The target was the PCI domain of eukaryotic translation initiation factor 3 subunit C from Lodderomyces elongisporus. The binding site was a mostly helical surface, with hydrophobic side chains lying among polar and charged ones.

Target sequence: FHQHINLELLECVYMTCSLLIEIPALASNKDPKRRNASLKSFKSKLEFHDRQYFTGPPESIKDHIVHASIALQKGDWSKAYNLLSSIKIWHLFPDHDNLLAMMKNQLQIEGLRTYIFTYKAVYSKLSISKLSSIFGLLQENVSEVLTQMIEKLDINGEVSGDYIVFTTDSQRS

Starting minibinder, 66 residues long: MEFEDLTPEQKAELLDHAIDIFLMFLAGDTKEAQIQFYMFIDFFDDPDSTEEDIEELIEELRRRRQ

This is the structural model for those sequences.
Amino acid sequence: FHQHINLELLECVYMTCSLLIEIPALASNKDPKRRNASLKSFKSKLEFHDRQYFTGPPESIKDHIVHASIALQKGDWSKAYNLLSSIKIWHLFPDHDNLLAMMKNQLQIEGLRTYIFTYKAVYSKLSISKLSSIFGLLQENVSEVLTQMIEKLDINGEVSGDYIVFTTDSQRS
Amino acid sequence: MEFEDLTPEQKAELLDHAIDIFLMFLAGDTKEAQIQFYMFIDFFDDPDSTEEDIEELIEELRRRRQ
Repeated sequence: FHQHINLELLECVYMTCSLLIEIPALASNKDPKRRNASLKSFKSKLEFHDRQYFTGPPESIKDHIVHASIALQKGDWSKAYNLLSSIKIWHLFPDHDNLLAMMKNQLQIEGLRTYIFTYKAVYSKLSISKLSSIFGLLQENVSEVLTQMIEKLDINGEVSGDYIVFTTDSQRS
Repeated sequence: MEFEDLTPEQKAELLDHAIDIFLMFLAGDTKEAQIQFYMFIDFFDDPDSTEEDIEELIEELRRRRQ
């Protein structure tokens, strides 16, 4: 096998996995020290990209993943998916169509989680039907994600009817 | 220790585990995937990591397989 392909595949898999795990974690951390402890390598890669001046579209696998990460930080799961799915290396996987479908679903979920972490301090409640529309998830799936976030103490709130209602005890600084 | 310093066998082992972690996350077993991913990060982000550390990582990842 070609050594160049093995390194690209590892980097692609590693950075995509990092995107899915670290972007919501970055949005959830209010303490810079805690954020740094969980995101050292990924934050370095994002800071490197910020120091480069881009005048065109991403060309490398790393560029695609960095741009997808930035899109997901803003809650734009669709742009993140379009960038990631354009990477040809995924075709090396058996059943790559199913892999891409699973990746789309996880981007929708993690995009939702990132959005909730970002805006839980701004809004007292958010509409589940509206979140369903924004993130392309069934309302029951949105409710399940929110319920899991509450059960894991990631957020303070309650799913009530068609809304997620955030509580004030999460307002500590 | 850099990735380029690894033996071809170590590189193949790490690639196989990275793929397993990624597919685990995509399939929805996100808790275990995150645990194993952070073990991966501890090695790659530590400039003082050694060949003994890589063998320990590989052995722990093997133990977590079925």

All structures and effects described here came from comparing computed models, and none was measured. Each mutant was built on the running best, initially the starting design, and its replacements were carried forward only where stated. Residues belong to the binder unless assigned to the target.

## Mutant 1

With p.Phe25Tyr, the design was expected to be a weaker binder than the start. The new ring, in helix 1, still lay against target Leu20 and Ile21 and added hydrogen bonds to target Glu110 and the Leu20 backbone, but left target Gln106. Those bonds may not have repaid the cost of stripping water from the hydroxyl.

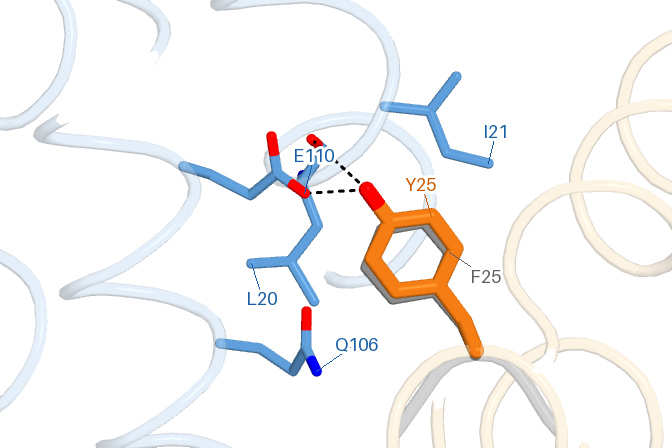
The p.Phe25Tyr replacement, old side chain gray and new orange, with target Leu20, Ile21, Gln106 and Glu110 in blue. Throughout, dashed lines are the polar contacts of just the one model drawn; a bond that most other predictions lack is treated as absent in the text.

## Mutant 2

Combining p.Leu15Ala, p.Phe22Leu and p.Phe25Tyr was expected to give a far weaker binder. In helix 1, Ala15 lost target Asn6 and Leu9, and Leu22 lost target Thr16, although Tyr25 bonded to target Glu110. Shrinking two side chains together may have loosened the helix's fit.

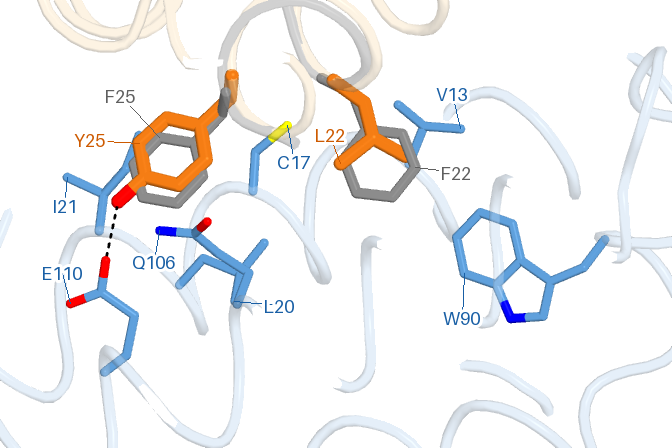
Replacements p.Phe22Leu and p.Phe25Tyr with target Val13, Trp90 and Glu110.

## Mutant 3

The set p.Phe22Leu, p.Phe25Tyr and p.Phe37Tyr was expected to make a stronger binder and became the running best. Tyr37, in helix 2, gave up target Tyr14 but hydrogen-bonded to target Ser18 and Glu22. This mutant differed from the previous one both in having Tyr37 and in keeping Leu15, so either could have mattered.

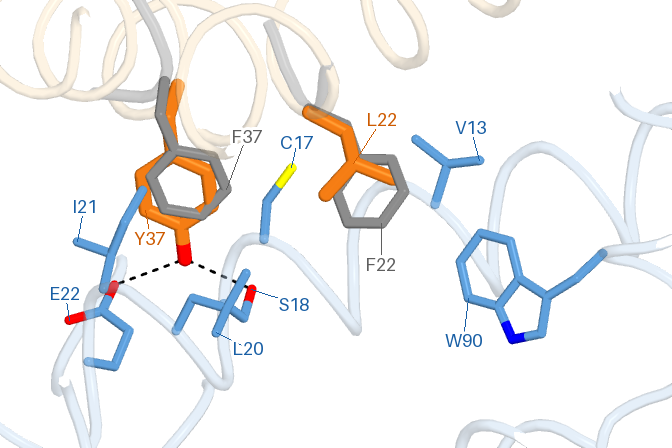
Replacements p.Phe37Tyr and p.Phe22Leu with target Cys17, Ser18, Glu22 and Trp90.

## Mutant 4

Together, p.Ile21Phe, p.Tyr38Trp and p.Phe44Met were expected to yield a weaker binder. Phe21 reached target Tyr14, Trp38 spread onto target Arg35, Ser38 and Leu39, and Met44 found no stable partner. The broader contact did not explain the decline.

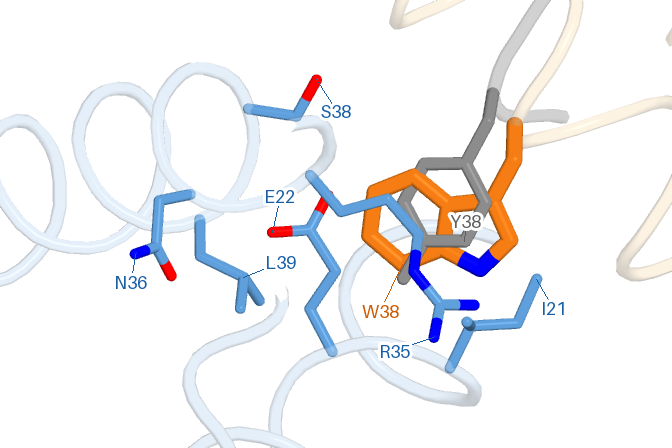
Replacement p.Tyr38Trp beside target Ile21, Arg35, Ser38 and Leu39.

## Mutant 5

Alone, p.Leu15Thr left expected binding about unchanged. Threonine still touched target Leu9 and Leu10 and bonded to the backbone of target Asn6, perhaps offsetting its smaller hydrophobic surface.

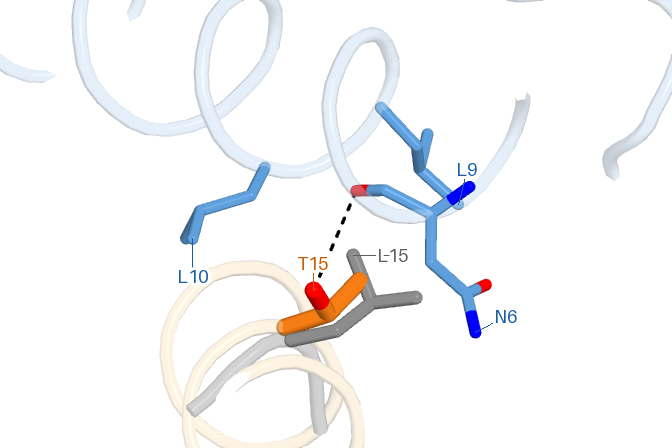
Replacement p.Leu15Thr with target Asn6, Leu9 and Leu10.

## Mutant 6

The mutant carrying p.Leu15Arg, p.Gln34Ile and p.Tyr37Phe was expected to be a much weaker binder. Arg15 bonded to target Asn6 but lost target Leu10, Phe37 lacked the hydroxyl's bonds, and Ile34 stayed on target Ile21. Placing a charge beside leucines was a plausible cost, though it was not tested separately.

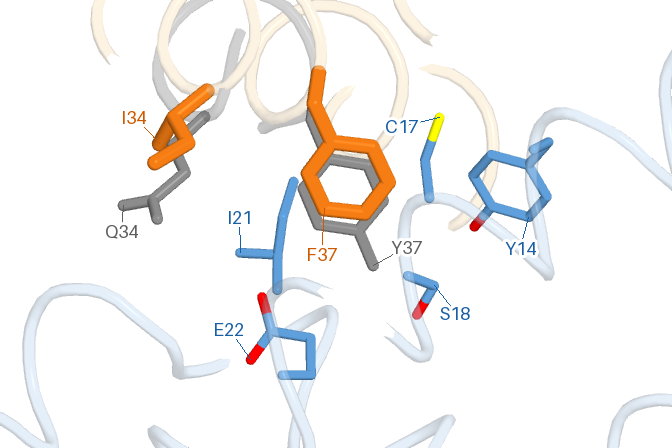
Replacements p.Tyr37Phe and p.Gln34Ile near target Ser18, Ile21 and Glu22.

## Mutant 7

From p.Ala18Leu, p.Leu22Phe and p.Tyr38Lys, a weaker binder was expected. Leu18 added target Tyr14 and Phe22 regained target Thr16, while Lys38 abandoned target Ile21 and Glu22 for a hydrogen bond to target Asn36. Lost aromatic packing or crowding along helix 1 could have been responsible.

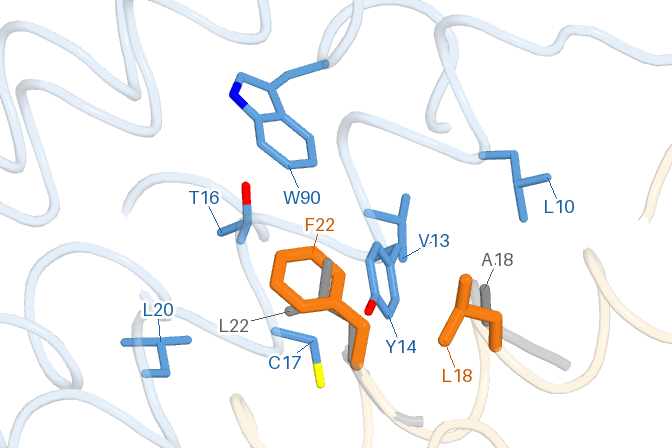
Replacements p.Leu22Phe and p.Ala18Leu with target Val13, Tyr14 and Thr16.

## Mutant 8

Introducing p.Leu15Ala, p.Tyr25Phe and p.Ala27Gln was expected to give a comparable binder. Ala15 kept target Leu9 and Leu10, Phe25 rested against target Glu110 without a hydrogen bond, and Gln27 only grazed target Met102. Alanine at position 15 thus seemed tolerable in this setting.

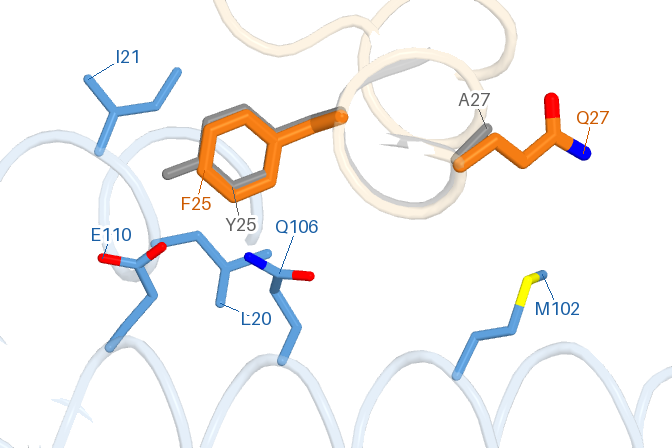
Replacements p.Tyr25Phe and p.Ala27Gln near target Met102, Gln106 and Glu110.

## Mutant 9

The single replacement p.Ile41Arg was expected to produce a far stronger binder and was carried forward. Isoleucine, in helix 2, had leaned on target Tyr14 and Ser38, whereas arginine formed a salt bridge with target Glu22. Tyr37 also picked up target Tyr14. Pairing a long, positive side chain with that carboxylate probably drove the gain.

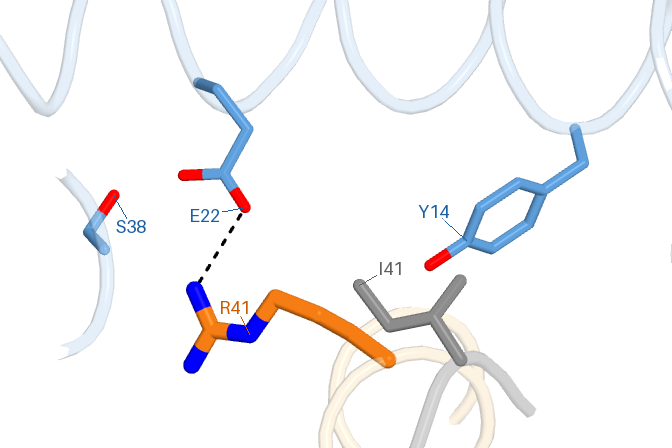
Replacement p.Ile41Arg with target Tyr14, Glu22 and Ser38.

## Mutant 10

After p.Tyr37Phe, the binder was expected to be about as strong as the running best. The hydrogen bonds to target Ser18 and Glu22 vanished, but the ring kept all its packing partners. With Arg41 present, the hydroxyl appeared dispensable.

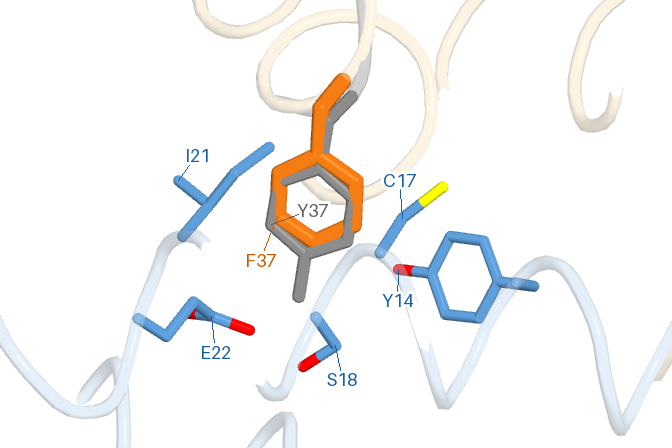
Replacement p.Tyr37Phe among target Tyr14, Ser18, Ile21 and Glu22.

## Mutant 11

Making p.Phe3Met, p.Ala18Leu and p.Gln36Met brought no clear change in expected strength. Met3, in the opening loop, covered target Leu10, Glu11 and Tyr14 as phenylalanine had. Leu18 added target Leu10 and Tyr14, but Leu14, Ile19 and Ile21 lost contacts, and Met36 stayed off the interface.

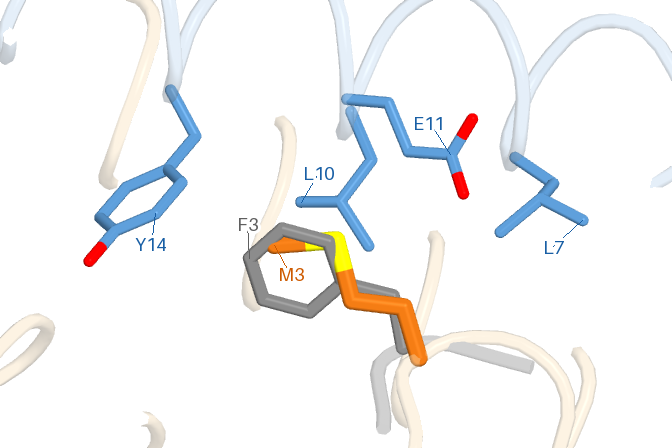
Replacement p.Phe3Met with target Leu10, Glu11 and Tyr14.

## Mutant 12

With p.Glu4Trp, p.Leu14Val and p.Tyr38Asp, a similarly strong binder was expected. Position 4 moved from target Leu7 and the like-charged Glu11 to target His49, and Val14 held target Leu10. Asp38 traded target Ile21 for a salt bridge to target Arg34, so gains and losses may have cancelled.

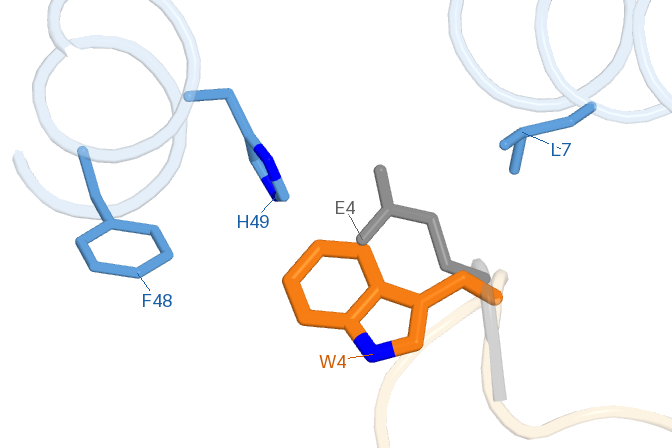
Replacement p.Glu4Trp near target Leu7, Phe48 and His49.

## Mutant 13

The replacement p.Leu14Ile was expected to make the binder neither stronger nor weaker. Both isomers touched target Leu10 from helix 1, suggesting that branching mattered little there.

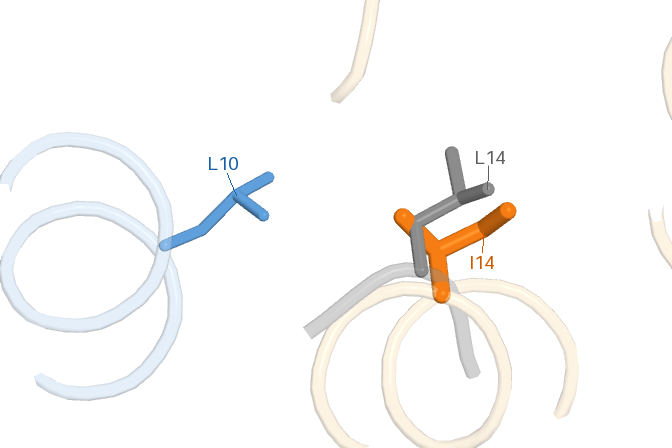
Replacement p.Leu14Ile beside target Leu10.

## Mutant 14

The trio p.Glu2Ser, p.Lys11Ile and p.Phe40Ile was expected to give a slightly stronger binder, which became the running best. Ile11 kept target Leu7 and added target Asn6, Ile40 remained on target Tyr14, and Ser2 made no lasting contact. Asp45 also gained a salt bridge to target Lys45. No replacement could be credited individually.

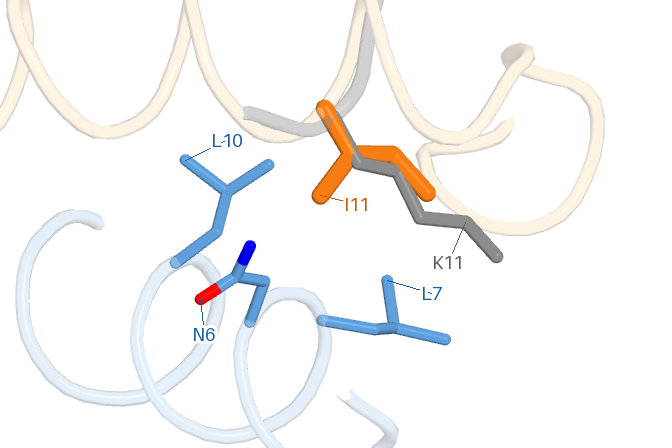
Replacement p.Lys11Ile with target Asn6, Leu7 and Leu10.

## Mutant 15

Under p.Phe3Met, p.Tyr25Phe and p.Gln34Lys, expected binding held roughly level. Met3 lost target Glu11, Phe25 kept its packing without the bond to target Glu110, and Lys34 approached the similarly charged target Arg113. New hydrogen bonds from Arg41 and Asp42 may have compensated.

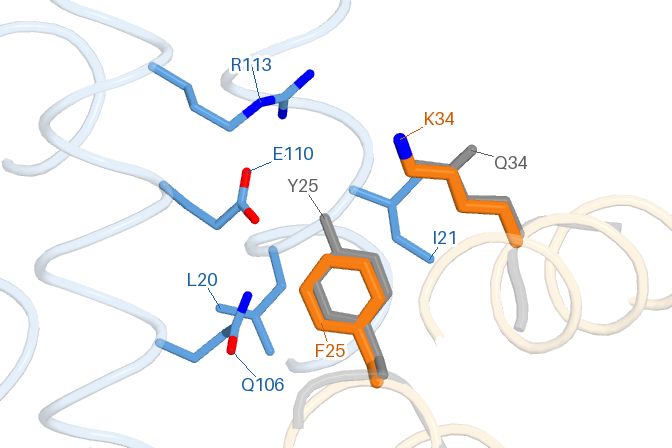
Replacements p.Tyr25Phe and p.Gln34Lys near target Ile21, Glu110 and Arg113.

## Mutant 16

A design bearing p.Leu26Phe, p.Gln34Leu and p.Tyr37Leu was expected to be a weaker binder. Phe26 added target Leu20 and Leu34 retained target Ile21, but Leu37 no longer reached target Ser18 or Glu22. Since phenylalanine had sufficed at position 37, losing the ring was a possible cause.

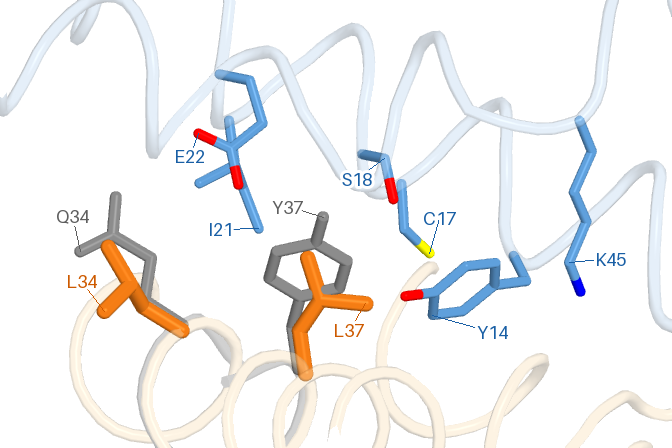
Replacements p.Tyr37Leu and p.Gln34Leu with target Ser18, Ile21 and Glu22.

## Mutant 17

For p.Phe3Tyr, p.Glu4Val and p.Leu15Asn, the expectation was a binder of much the same strength. Tyr3 hydrogen-bonded to target Glu11, while Val4 left the interface. Asn15 bonded to the backbone of target Asn6 and Leu10 and still touched target Leu9 and Leu10, much as threonine had.

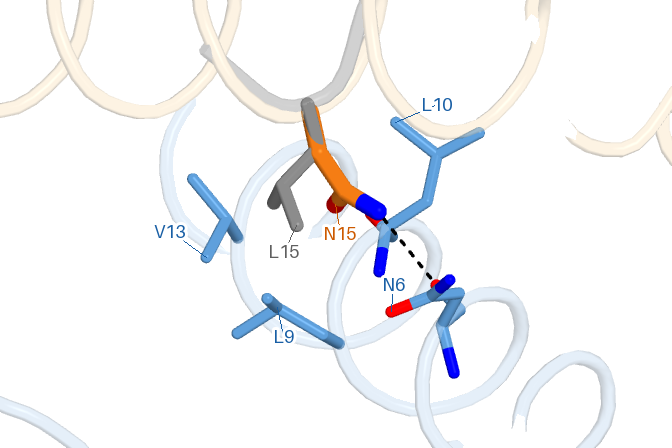
Replacement p.Leu15Asn among target Asn6, Leu9 and Leu10.

## Mutant 18

Jointly, p.Leu15Trp, p.Tyr37Asp and p.Tyr38Ser were expected to make a far weaker binder. It could not be placed reliably on the target, so its contacts were unknown. Removing two interface rings, putting an acid near target Glu22 and enlarging position 15 could each have contributed.

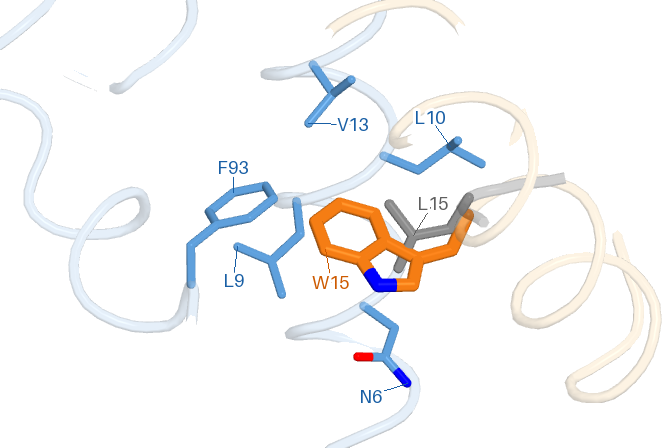
Replacement p.Leu15Trp with target Asn6, Leu9, Leu10 and Phe93.

## The overall best

Mutant 14 ranked highest and was expected to be a far stronger binder than the start. It carried p.Glu2Ser, p.Lys11Ile, p.Phe22Leu, p.Phe25Tyr, p.Phe37Tyr, p.Phe40Ile and p.Ile41Arg.

Final sequence: MSFEDLTPEQIAELLDHAIDILLMYLAGDTKEAQIQYYMIRDFFDDPDSTEEDIEELIEELRRRRQ

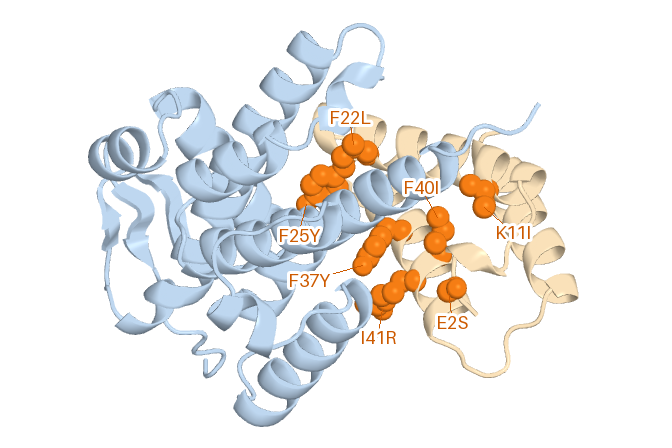
The final complex, target pale blue and binder pale orange, with side chains that differ from the start as orange spheres.

## What the target wanted

The predictions favored a hydrophobic face across two helices, supported by charge pairing. On helix 1, Ile19 and Leu22 together covered target Val13, Cys17, Trp90 and Phe93, and Leu26 met target Met102 and Met103. A ring at position 25 covered target Leu20 and Ile21, with no evident advantage for tyrosine over phenylalanine. On helix 2, the models favored either of those rings at position 37 and, most clearly, arginine at position 41 opposite target Glu22.

Positions 3, 4 and 14 appeared permissive, and position 15 accepted leucine or smaller neutral residues that kept contact with both target Leu9 and Leu10. The predictions disfavored designs with arginine or tryptophan at 15, leucine or aspartate at 37, or tryptophan, lysine or serine at 38, although each came with other replacements and could not be blamed alone.